Side-chain swaps in an antibody Fv against an Ig-like domain-containing protein from Nonomuraea

A loop tyrosine, directly following a tryptophan, is the most distinctive residue of the site examined on this Ig-like domain-containing protein from Nonomuraea. The neighboring strands hold a mixture of aliphatic and polar residues. All structures and binding outcomes described here were computed, not measured.

Target sequence: MVGWCIAVLGAAMLAAPSTQAAGGYICVTGEFSQGRVSAENCAGNGLRDVTVIIWYGDAGTYTCRNATFYPLASHLEATGCAV

Starting heavy and light variable domains: VH: QVQLPESGPRLVKPSETLSLTCSVSGESVSGGNNWWTWIRQHPGKGLEWIGNIYRRGKTDYSPSLKTRLTISIDTSKNQFYLRLNSATAADTAVYYCAREHFDKSAEYLTKIGMDVWGQGTTVTVSS VL: DIVMTQSPLSLPVTPGEPASISCRSSQSLLTSNGQTPLDWYLQKPGQSPQLLIYLVSNRASGVPDRFSGSGSGTYFTLKISRVEAEDVGVYYCMQSSYEPPTFGQGTKVEIK

Backbone model:
Amino acid sequence: MVGWCIAVLGAAMLAAPSTQAAGGYICVTGEFSQGRVSAENCAGNGLRDVTVIIWYGDAGTYTCRNATFYPLASHLEATGCAV
Amino acid sequence: QVQLPESGPRLVKPSETLSLTCSVSGESVSGGNNWWTWIRQHPGKGLEWIGNIYRRGKTDYSPSLKTRLTISIDTSKNQFYLRLNSATAADTAVYYCAREHFDKSAEYLTKIGMDVWGQGTTVTVSS
Amino acid sequence: DIVMTQSPLSLPVTPGEPASISCRSSQSLLTSNGQTPLDWYLQKPGQSPQLLIYLVSNRASGVPDRFSGSGSGTYFTLKISRVEAEDVGVYYCMQSSYEPPTFGQGTKVEIK
Repeated sequence: MVGWCIAVLGAAMLAAPSTQAAGGYICVTGEFSQGRVSAENCAGNGLRDVTVIIWYGDAGTYTCRNATFYPLASHLEATGCAV
Repeated sequence: QVQLPESGPRLVKPSETLSLTCSVSGESVSGGNNWWTWIRQHPGKGLEWIGNIYRRGKTDYSPSLKTRLTISIDTSKNQFYLRLNSATAADTAVYYCAREHFDKSAEYLTKIGMDVWGQGTTVTVSS
Repeated sequence: DIVMTQSPLSLPVTPGEPASISCRSSQSLLTSNGQTPLDWYLQKPGQSPQLLIYLVSNRASGVPDRFSGSGSGTYFTLKISRVEAEDVGVYYCMQSSYEPPTFGQGTKVEIK
């Protein structure tokens, strides 16, 4: 899924802030090393070809081939990630 | 009710280290949705973000202060700290600590910002 | 660093009248996640700053609905529909889209 992660929400975005592209996560903090993202306090969904956005730590937007989300811990482990 | 009193010396001599403590009550600094932040306000001027720290010790620093700045956290005391080395008169300010909060749902993470502030402590850097 | 420029810097008001403060950023504050973390803080005389508005237009808990925020991209506005005496103080906009977070210079609102 593309475009939506970069797409500026027009009038609709004024009422609903960020939405994940199909298969994506937004996390408070996370780390990126050797193609892996380990992130905390995440919201989102998706198992494959996900976009991961990190506010703090190794802040940025990553594209990851695989993701495992632990909803009770709000923790994300993602692999195959690139900036 | 979350409170963030700041404490430390009110007078610092030039070239010495400015050291402050933020004592957090009503909530653990280990809370997963928060970053713990220092802000200062120079006399008669506006607000300047200094830096923040996460419960595991990860920090982000203002580029203008980074070479002199250390922010640290002690989860057992429920406190976080500011050290600013090589103080000059330009560091004279009221120093605030604040909680930077995120609100999380299953679908969204919302950046709320600094929703709780300490009362501020005045530090003067003077001979 | 992103420069935040507020206008006006001083705003004398009559109680019961509307007030408007603008904030301009040196570059767009829209992030790739679709949020625009442009916040407004009020520092009443002798007090610490308090959060009024976050993400352009959301009122923080306990903030009266006479306060509203709007804007996008590089231009943002805080409006007070009817100013009350307790609304005096210095208003700051702040961006946290890009590191480091930066504040505007402040707008002093006072009763004329």

Residues are numbered sequentially along each chain, not by an antibody numbering scheme. The starting design could not be placed on the target with confidence. Each variant was made from the best design so far and compared with it.

1. Heavy L109F in CDR-H3, together with light Q35L in CDR-L1, was predicted to bind worse. The swaps enlarged a hydrophobic side chain and replaced an amide with a hydrocarbon. Neither design had a reliable pose, so contacts could not explain the result.

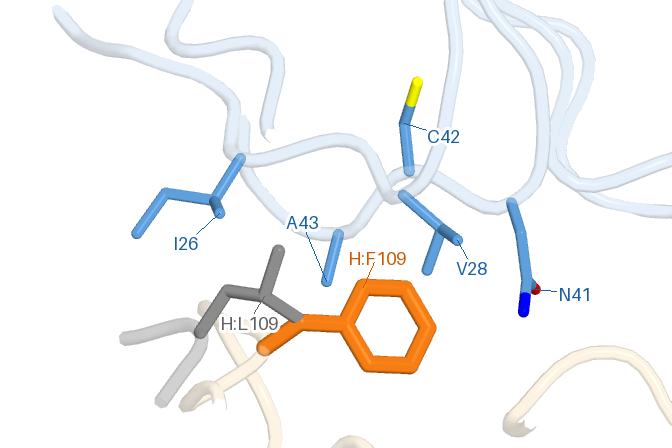
Heavy L109F near target I26, V28, N41 and A43, with the earlier binder overlaid on the new pose (old side chain gray, new side chain orange, target residues blue). Each close-up shows one of several predicted models, with close polar atoms joined by dashes; the text goes by what most predictions agree on, which may be fewer bonds.

2. Heavy A106N and K111M, both in CDR-H3, also gave worse predicted binding. The loop gained an amide and lost a positive charge, but its placement on the target remained uncertain. Both swaps were dropped.

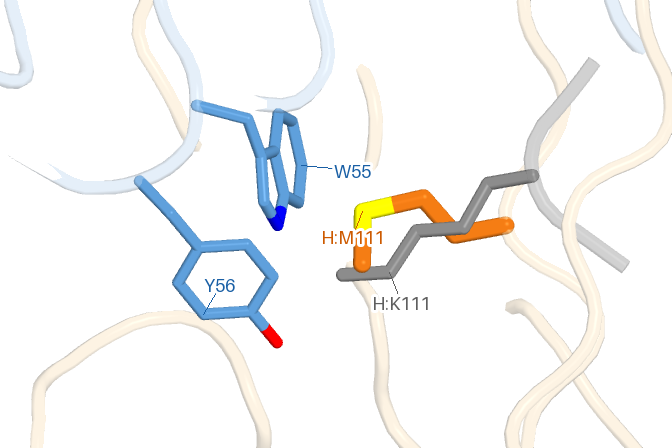
Heavy K111M beside target W55 and Y56.

3. With light L55Y in CDR-L2, the Fv was predicted to bind worse. Exchanging leucine for a larger aromatic residue produced no dependable pose to interpret, and the starting design remained the reference.

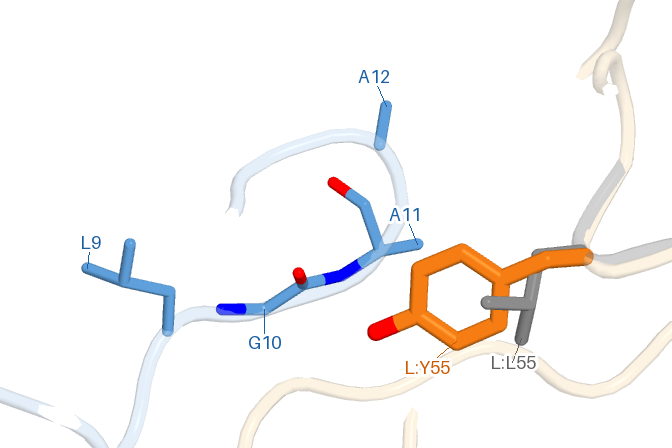
Light L55Y near target L9, G10, A11 and A12, with the earlier binder overlaid on the new pose.

4. Heavy D60N in CDR-H2 was predicted to bind better and was carried forward. The complex now had a credible pose, in which the asparagine hydrogen-bonded to target T29 and rested against target Y56. Asparagine is about the size of aspartate, but it is neutral and can donate hydrogen bonds. Either property may have suited this uncharged patch, although the aspartate had no reliable contacts for comparison.

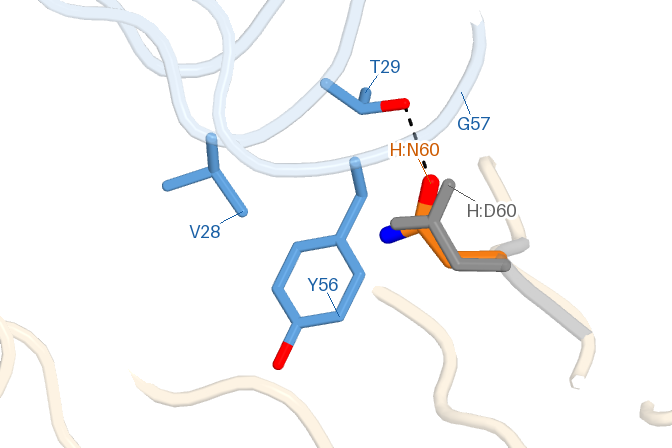
Heavy D60N near target V28, T29, Y56 and G57, with the earlier binder overlaid on the new pose.

5. Light S32A and N33F in CDR-L1 led to far better predicted binding, and both were kept. The serine had hydrogen-bonded to target T61, whereas the alanine lay against target I53. The asparagine had touched target I26, I53 and W55, and the phenylalanine covered target G24, I26, T51 and I53. Nonpolar side chains plausibly matched these isoleucines better, with the glycine leaving room for a ring. Heavy Y108 also gained contact with target G24 and G44, while heavy A106 lost a backbone hydrogen bond to the latter. Neither swap was tested alone, so the credit belongs to the pair.

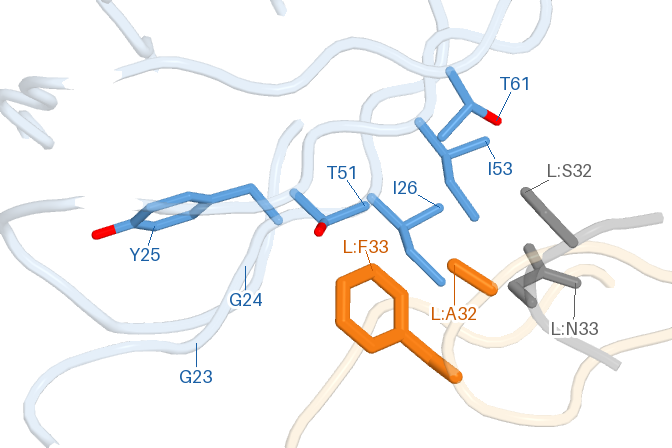
Light S32A and N33F with target G24, I26, T51, I53 and T61.

6. Light T31L in CDR-L1 and Y98Q in CDR-L3 were predicted to bind far worse and were not retained. The leucine kept the threonine's contact with target W55 and added target I53. Light position 98 made no consistent target contact with either side chain, though the tyrosine may have supported its own loop. Elsewhere, heavy N33 lost its hydrogen bond to target N41. These changes did not clearly account for so large a decline.

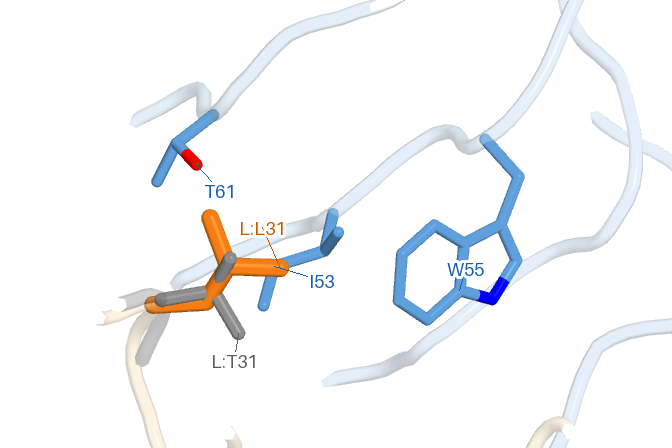
Light T31L with target I53, W55 and T61.

7. Predicted binding was far worse with heavy E107Q and L109F in CDR-H3. The glutamate had hydrogen-bonded to target N45, but the glutamine only grazed that region. The leucine had lain against target I26 and A43, while the phenylalanine sat by target N41, C42 and A43, away from the isoleucine. Losing either the polar bond or the aliphatic contact could have mattered.

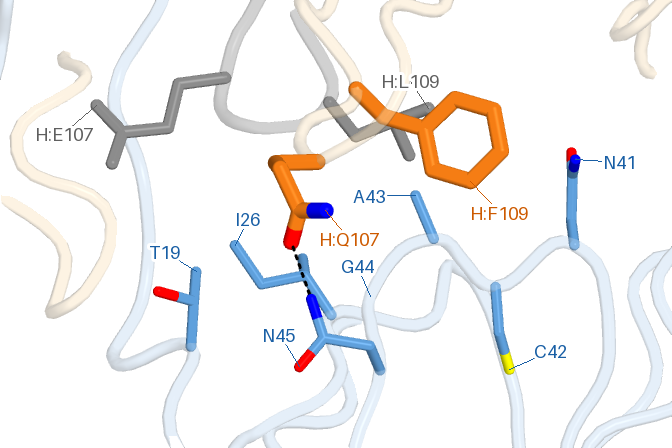
Heavy E107Q and L109F near target I26 and N41 through N45, with the earlier binder overlaid on the new pose.

8. The variant with heavy W35V in CDR-H1 and K111Y in CDR-H3 was predicted to bind far worse. The tryptophan had covered target V28 and T29 and hydrogen-bonded to target N41. Valine, much smaller and lacking a side-chain donor, touched only target Y56. The new tyrosine met target W55, as the lysine had. The pose shifted and heavy N60 lost its bond to target T29, suggesting that at least one of the original residues helped to seat the Fv.

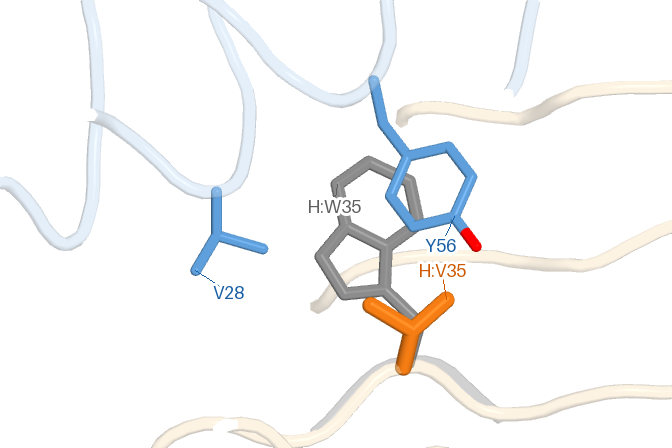
Heavy W35V near target V28 and Y56, with the earlier binder overlaid on the new pose.

9. Heavy Y54M in CDR-H2, combined with Y108V in CDR-H3, gave far worse predicted binding. Heavy Y54 had rested on target N41, which the methionine scarcely reached. Heavy Y108 had spanned target G24, I26 and G44, whereas the valine contacted target P17, outside that patch. Flat rings can lie close to the exposed backbone at glycines, which a short, branched side chain probably could not do. The separate costs of the swaps were unresolved.

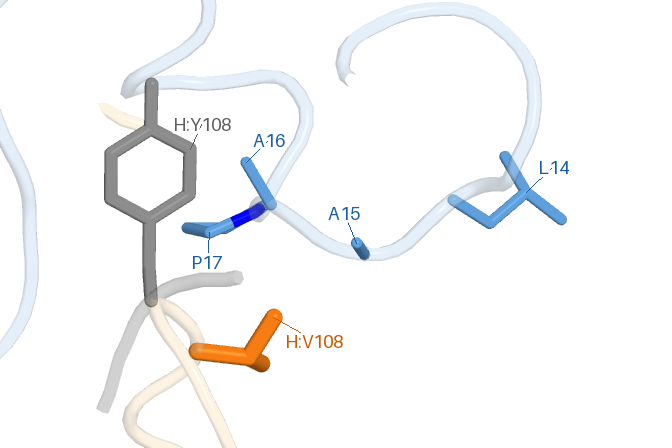
Heavy Y108V near target L14, A15, A16 and P17, with the earlier binder overlaid on the new pose.

10. On its own, light E99L in CDR-L3 was predicted to bind far worse and was set aside. The glutamate had contacted target Y56 and hydrogen-bonded to the backbone of target G57. Leucine preserved only the tyrosine contact, and the pose moved. Heavy R56 gained a salt bridge to target E40, but heavy E107 and Y108 lost their contacts with target N45 and G24, respectively. In this setting, the leucine apparently offered too little to replace the glutamate's anchoring.

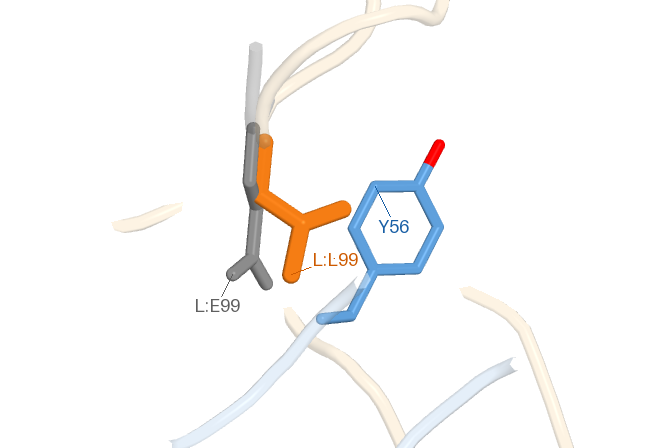
Light E99L beside target Y56, with the earlier binder overlaid on the new pose.

11. Heavy N33I in CDR-H1 and L109E in CDR-H3 together were predicted to bind far worse. The isoleucine could not reproduce the asparagine's hydrogen bond to target N41 and made no lasting contact. The glutamate lay by target N41 and A43, giving up the leucine's contact with target I26. A carboxylate is probably a poor substitute on that nonpolar surface, although either swap could have caused the decline.

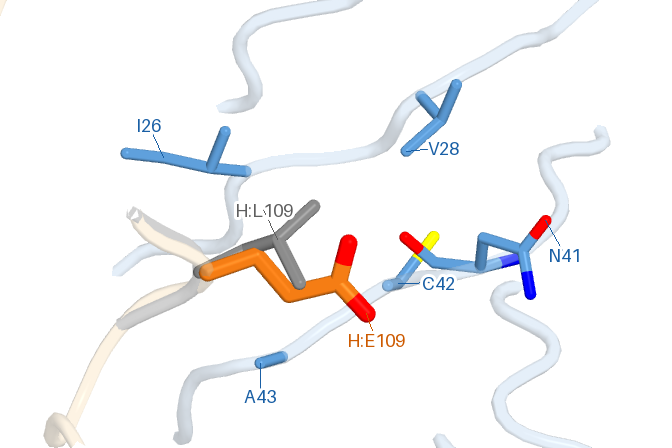
Heavy L109E near target I26, V28, N41 and A43, with the earlier binder overlaid on the new pose.

12. Heavy E100D, a small change in CDR-H3, made predicted binding far worse. Both acids hydrogen-bonded to target Y56, but with aspartate the pose shifted, and heavy W35 and Y54 lost contact with target N41. Aspartate is shorter by a methylene group, so keeping the bond may have pulled the partners into a less favorable arrangement.

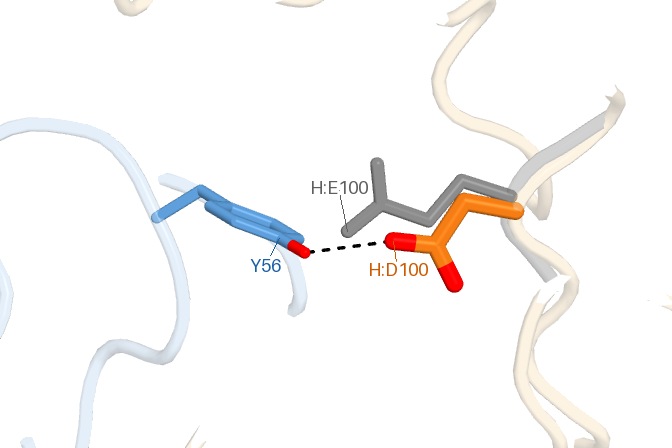
Heavy E100D beside target Y56, with the earlier binder overlaid on the new pose.

13. For heavy F102W in CDR-H3 with light F33L in CDR-L1, the prediction was far worse binding. The tryptophan extended the phenylalanine's contact with target V28 to target W55 and Y56, but heavy E100 lost its bond to that tyrosine. The leucine kept target I26 and I53 and reached target W55, while giving up target G24 and T51. Crowding by the larger ring and reduced strand coverage were both plausible causes.

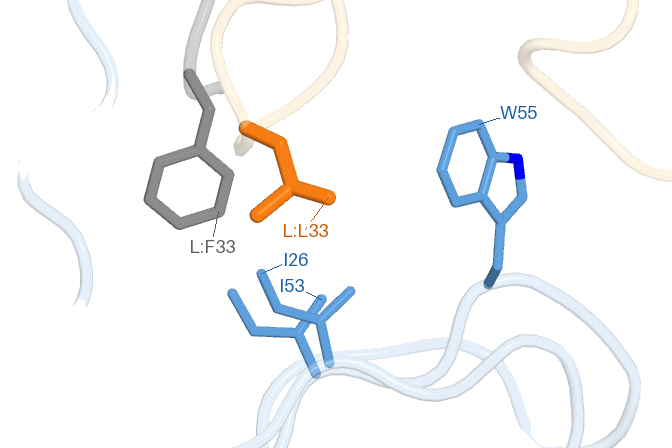
Light F33L near target I26, I53 and W55, with the earlier binder overlaid on the new pose.

14. Heavy N60F in CDR-H2 and light Q35K in CDR-L1 were predicted to bind far worse. The phenylalanine lay against target T29, Y56 and G57 but could not supply the asparagine's hydrogen bond to the threonine. The glutamine had only brushed target I26 and W55, and the lysine brought a charge up against the isoleucine. Heavy W35 also lost its bond to target N41. The added packing apparently did not offset these changes.

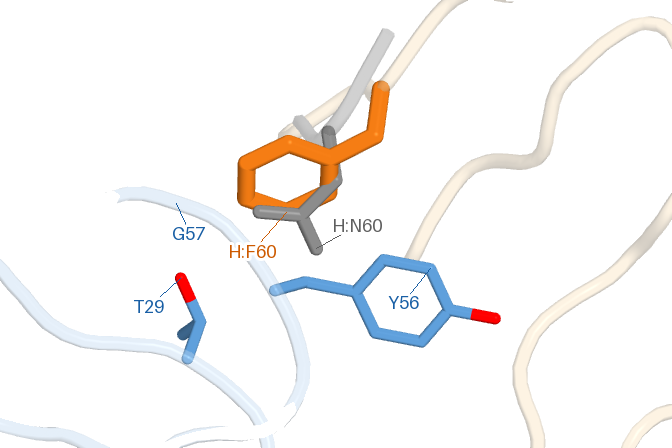
Heavy N60F with target T29, Y56 and G57.

15. Far worse binding was predicted for heavy F102M in CDR-H3 with light P101S in CDR-L3. The phenylalanine had contacted target V28 and the proline target Y56, but the variant could no longer be placed reliably. Both swaps replaced a rigid ring with a more flexible residue, which may have loosened the loops.

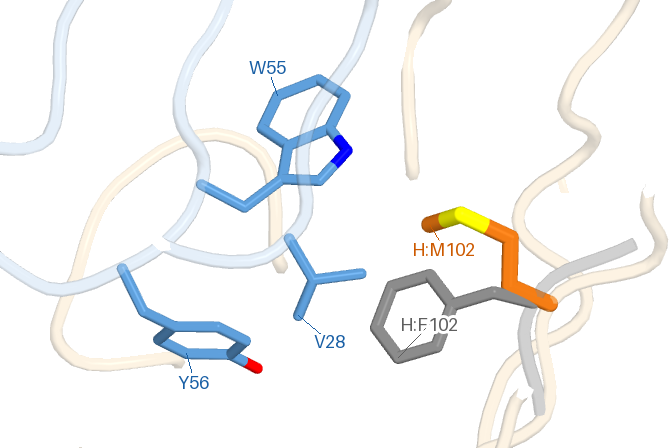
Heavy F102M near target V28, W55 and Y56, with the variant overlaid on the earlier design's pose.

16. Light T31L in CDR-L1 with light E99L in CDR-L3 was predicted to bind better and became the best design so far. Light L31 lay against target W55, as the threonine had. Light L99 gave up the glutamate's bond to target G57 but contacted both target Y56 and A59. Heavy W35 exchanged its bond to target N41 for one to the backbone of target V28, and the heavy G32 backbone replaced heavy N33 as a partner for target N41. Since E99L alone had fared far worse in variant 10, its effect depended on T31L. Leucines on both sides of the target's aromatic pair may have supported a fit that light L99 alone could not.

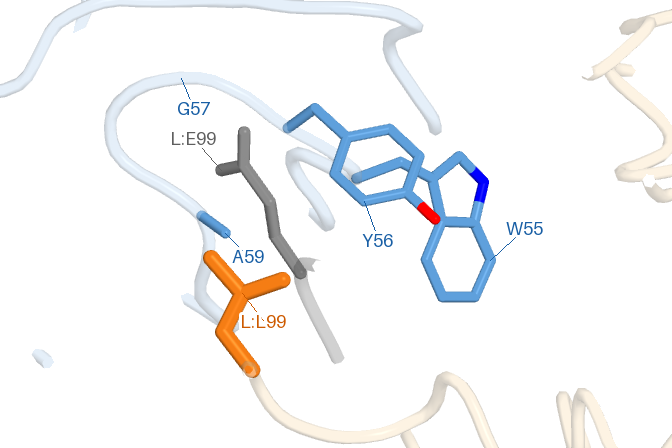
Light E99L with target W55, Y56, G57 and A59.

17. Heavy W35F in CDR-H1 and F102I in CDR-H3 were predicted to bind far worse. Lacking the indole NH, the phenylalanine lost the tryptophan's bond to the target V28 backbone, along with its contacts with target T29 and G57. The isoleucine kept target V28 and W55 but no longer reached target Y56. The salt bridge from heavy R56 to target E40 also disappeared. Smaller side chains probably filled this central region less well, though their effects were not separated.

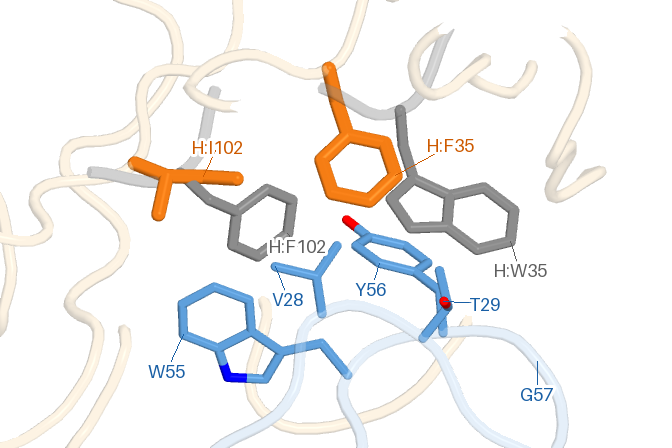
Heavy W35F and F102I with target V28, T29, W55, Y56 and G57.

The best design overall was variant 16, carrying heavy D60N and light T31L, S32A, N33F and E99L. It had a confidently modelled interface and was predicted to bind far better than the starting design.

Final sequences: VH: QVQLPESGPRLVKPSETLSLTCSVSGESVSGGNNWWTWIRQHPGKGLEWIGNIYRRGKTNYSPSLKTRLTISIDTSKNQFYLRLNSATAADTAVYYCAREHFDKSAEYLTKIGMDVWGQGTTVTVSS VL: DIVMTQSPLSLPVTPGEPASISCRSSQSLLLAFGQTPLDWYLQKPGQSPQLLIYLVSNRASGVPDRFSGSGSGTYFTLKISRVEAEDVGVYYCMQSSYLPPTFGQGTKVEIK

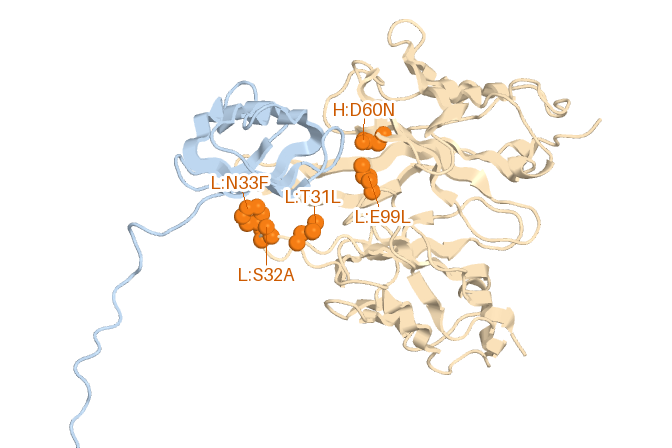
The final complex, with the target pale blue, the binder pale orange and side chains that differ from the start shown as orange spheres.

The predictions favored a binder that enclosed target W55 and Y56 while covering the adjoining strands. Around that pair, they favored an aromatic ring at heavy F102 and leucines at light positions 31 and 99, introduced together. Polar partners completed the enclosure: heavy E100 and K111 bonded to target Y56, and a neutral amide at heavy N60 bonded to the target G57 backbone. The strand surface around target G24, I26, T51 and I53 suited the nonpolar light A32 and F33, while heavy L109 covered target I26 through V28. Heavy W35 supplied both bulk and a hydrogen-bond donor at target V28 and T29. At the polar edge, heavy Y54 and the heavy G32 backbone bonded to target N41, and heavy R55 and R56 paired with target E40.

The predictions disfavored shortening heavy E100 and introducing light L99 alone. Variants that shrank the interface aromatics, replaced heavy L109 or put a charge beside target I26 also fared worse, although that evidence came from paired swaps. Added hydrophobic contact was favored only in some combinations, and a retained hydrogen bond did not ensure that the surrounding fit survived.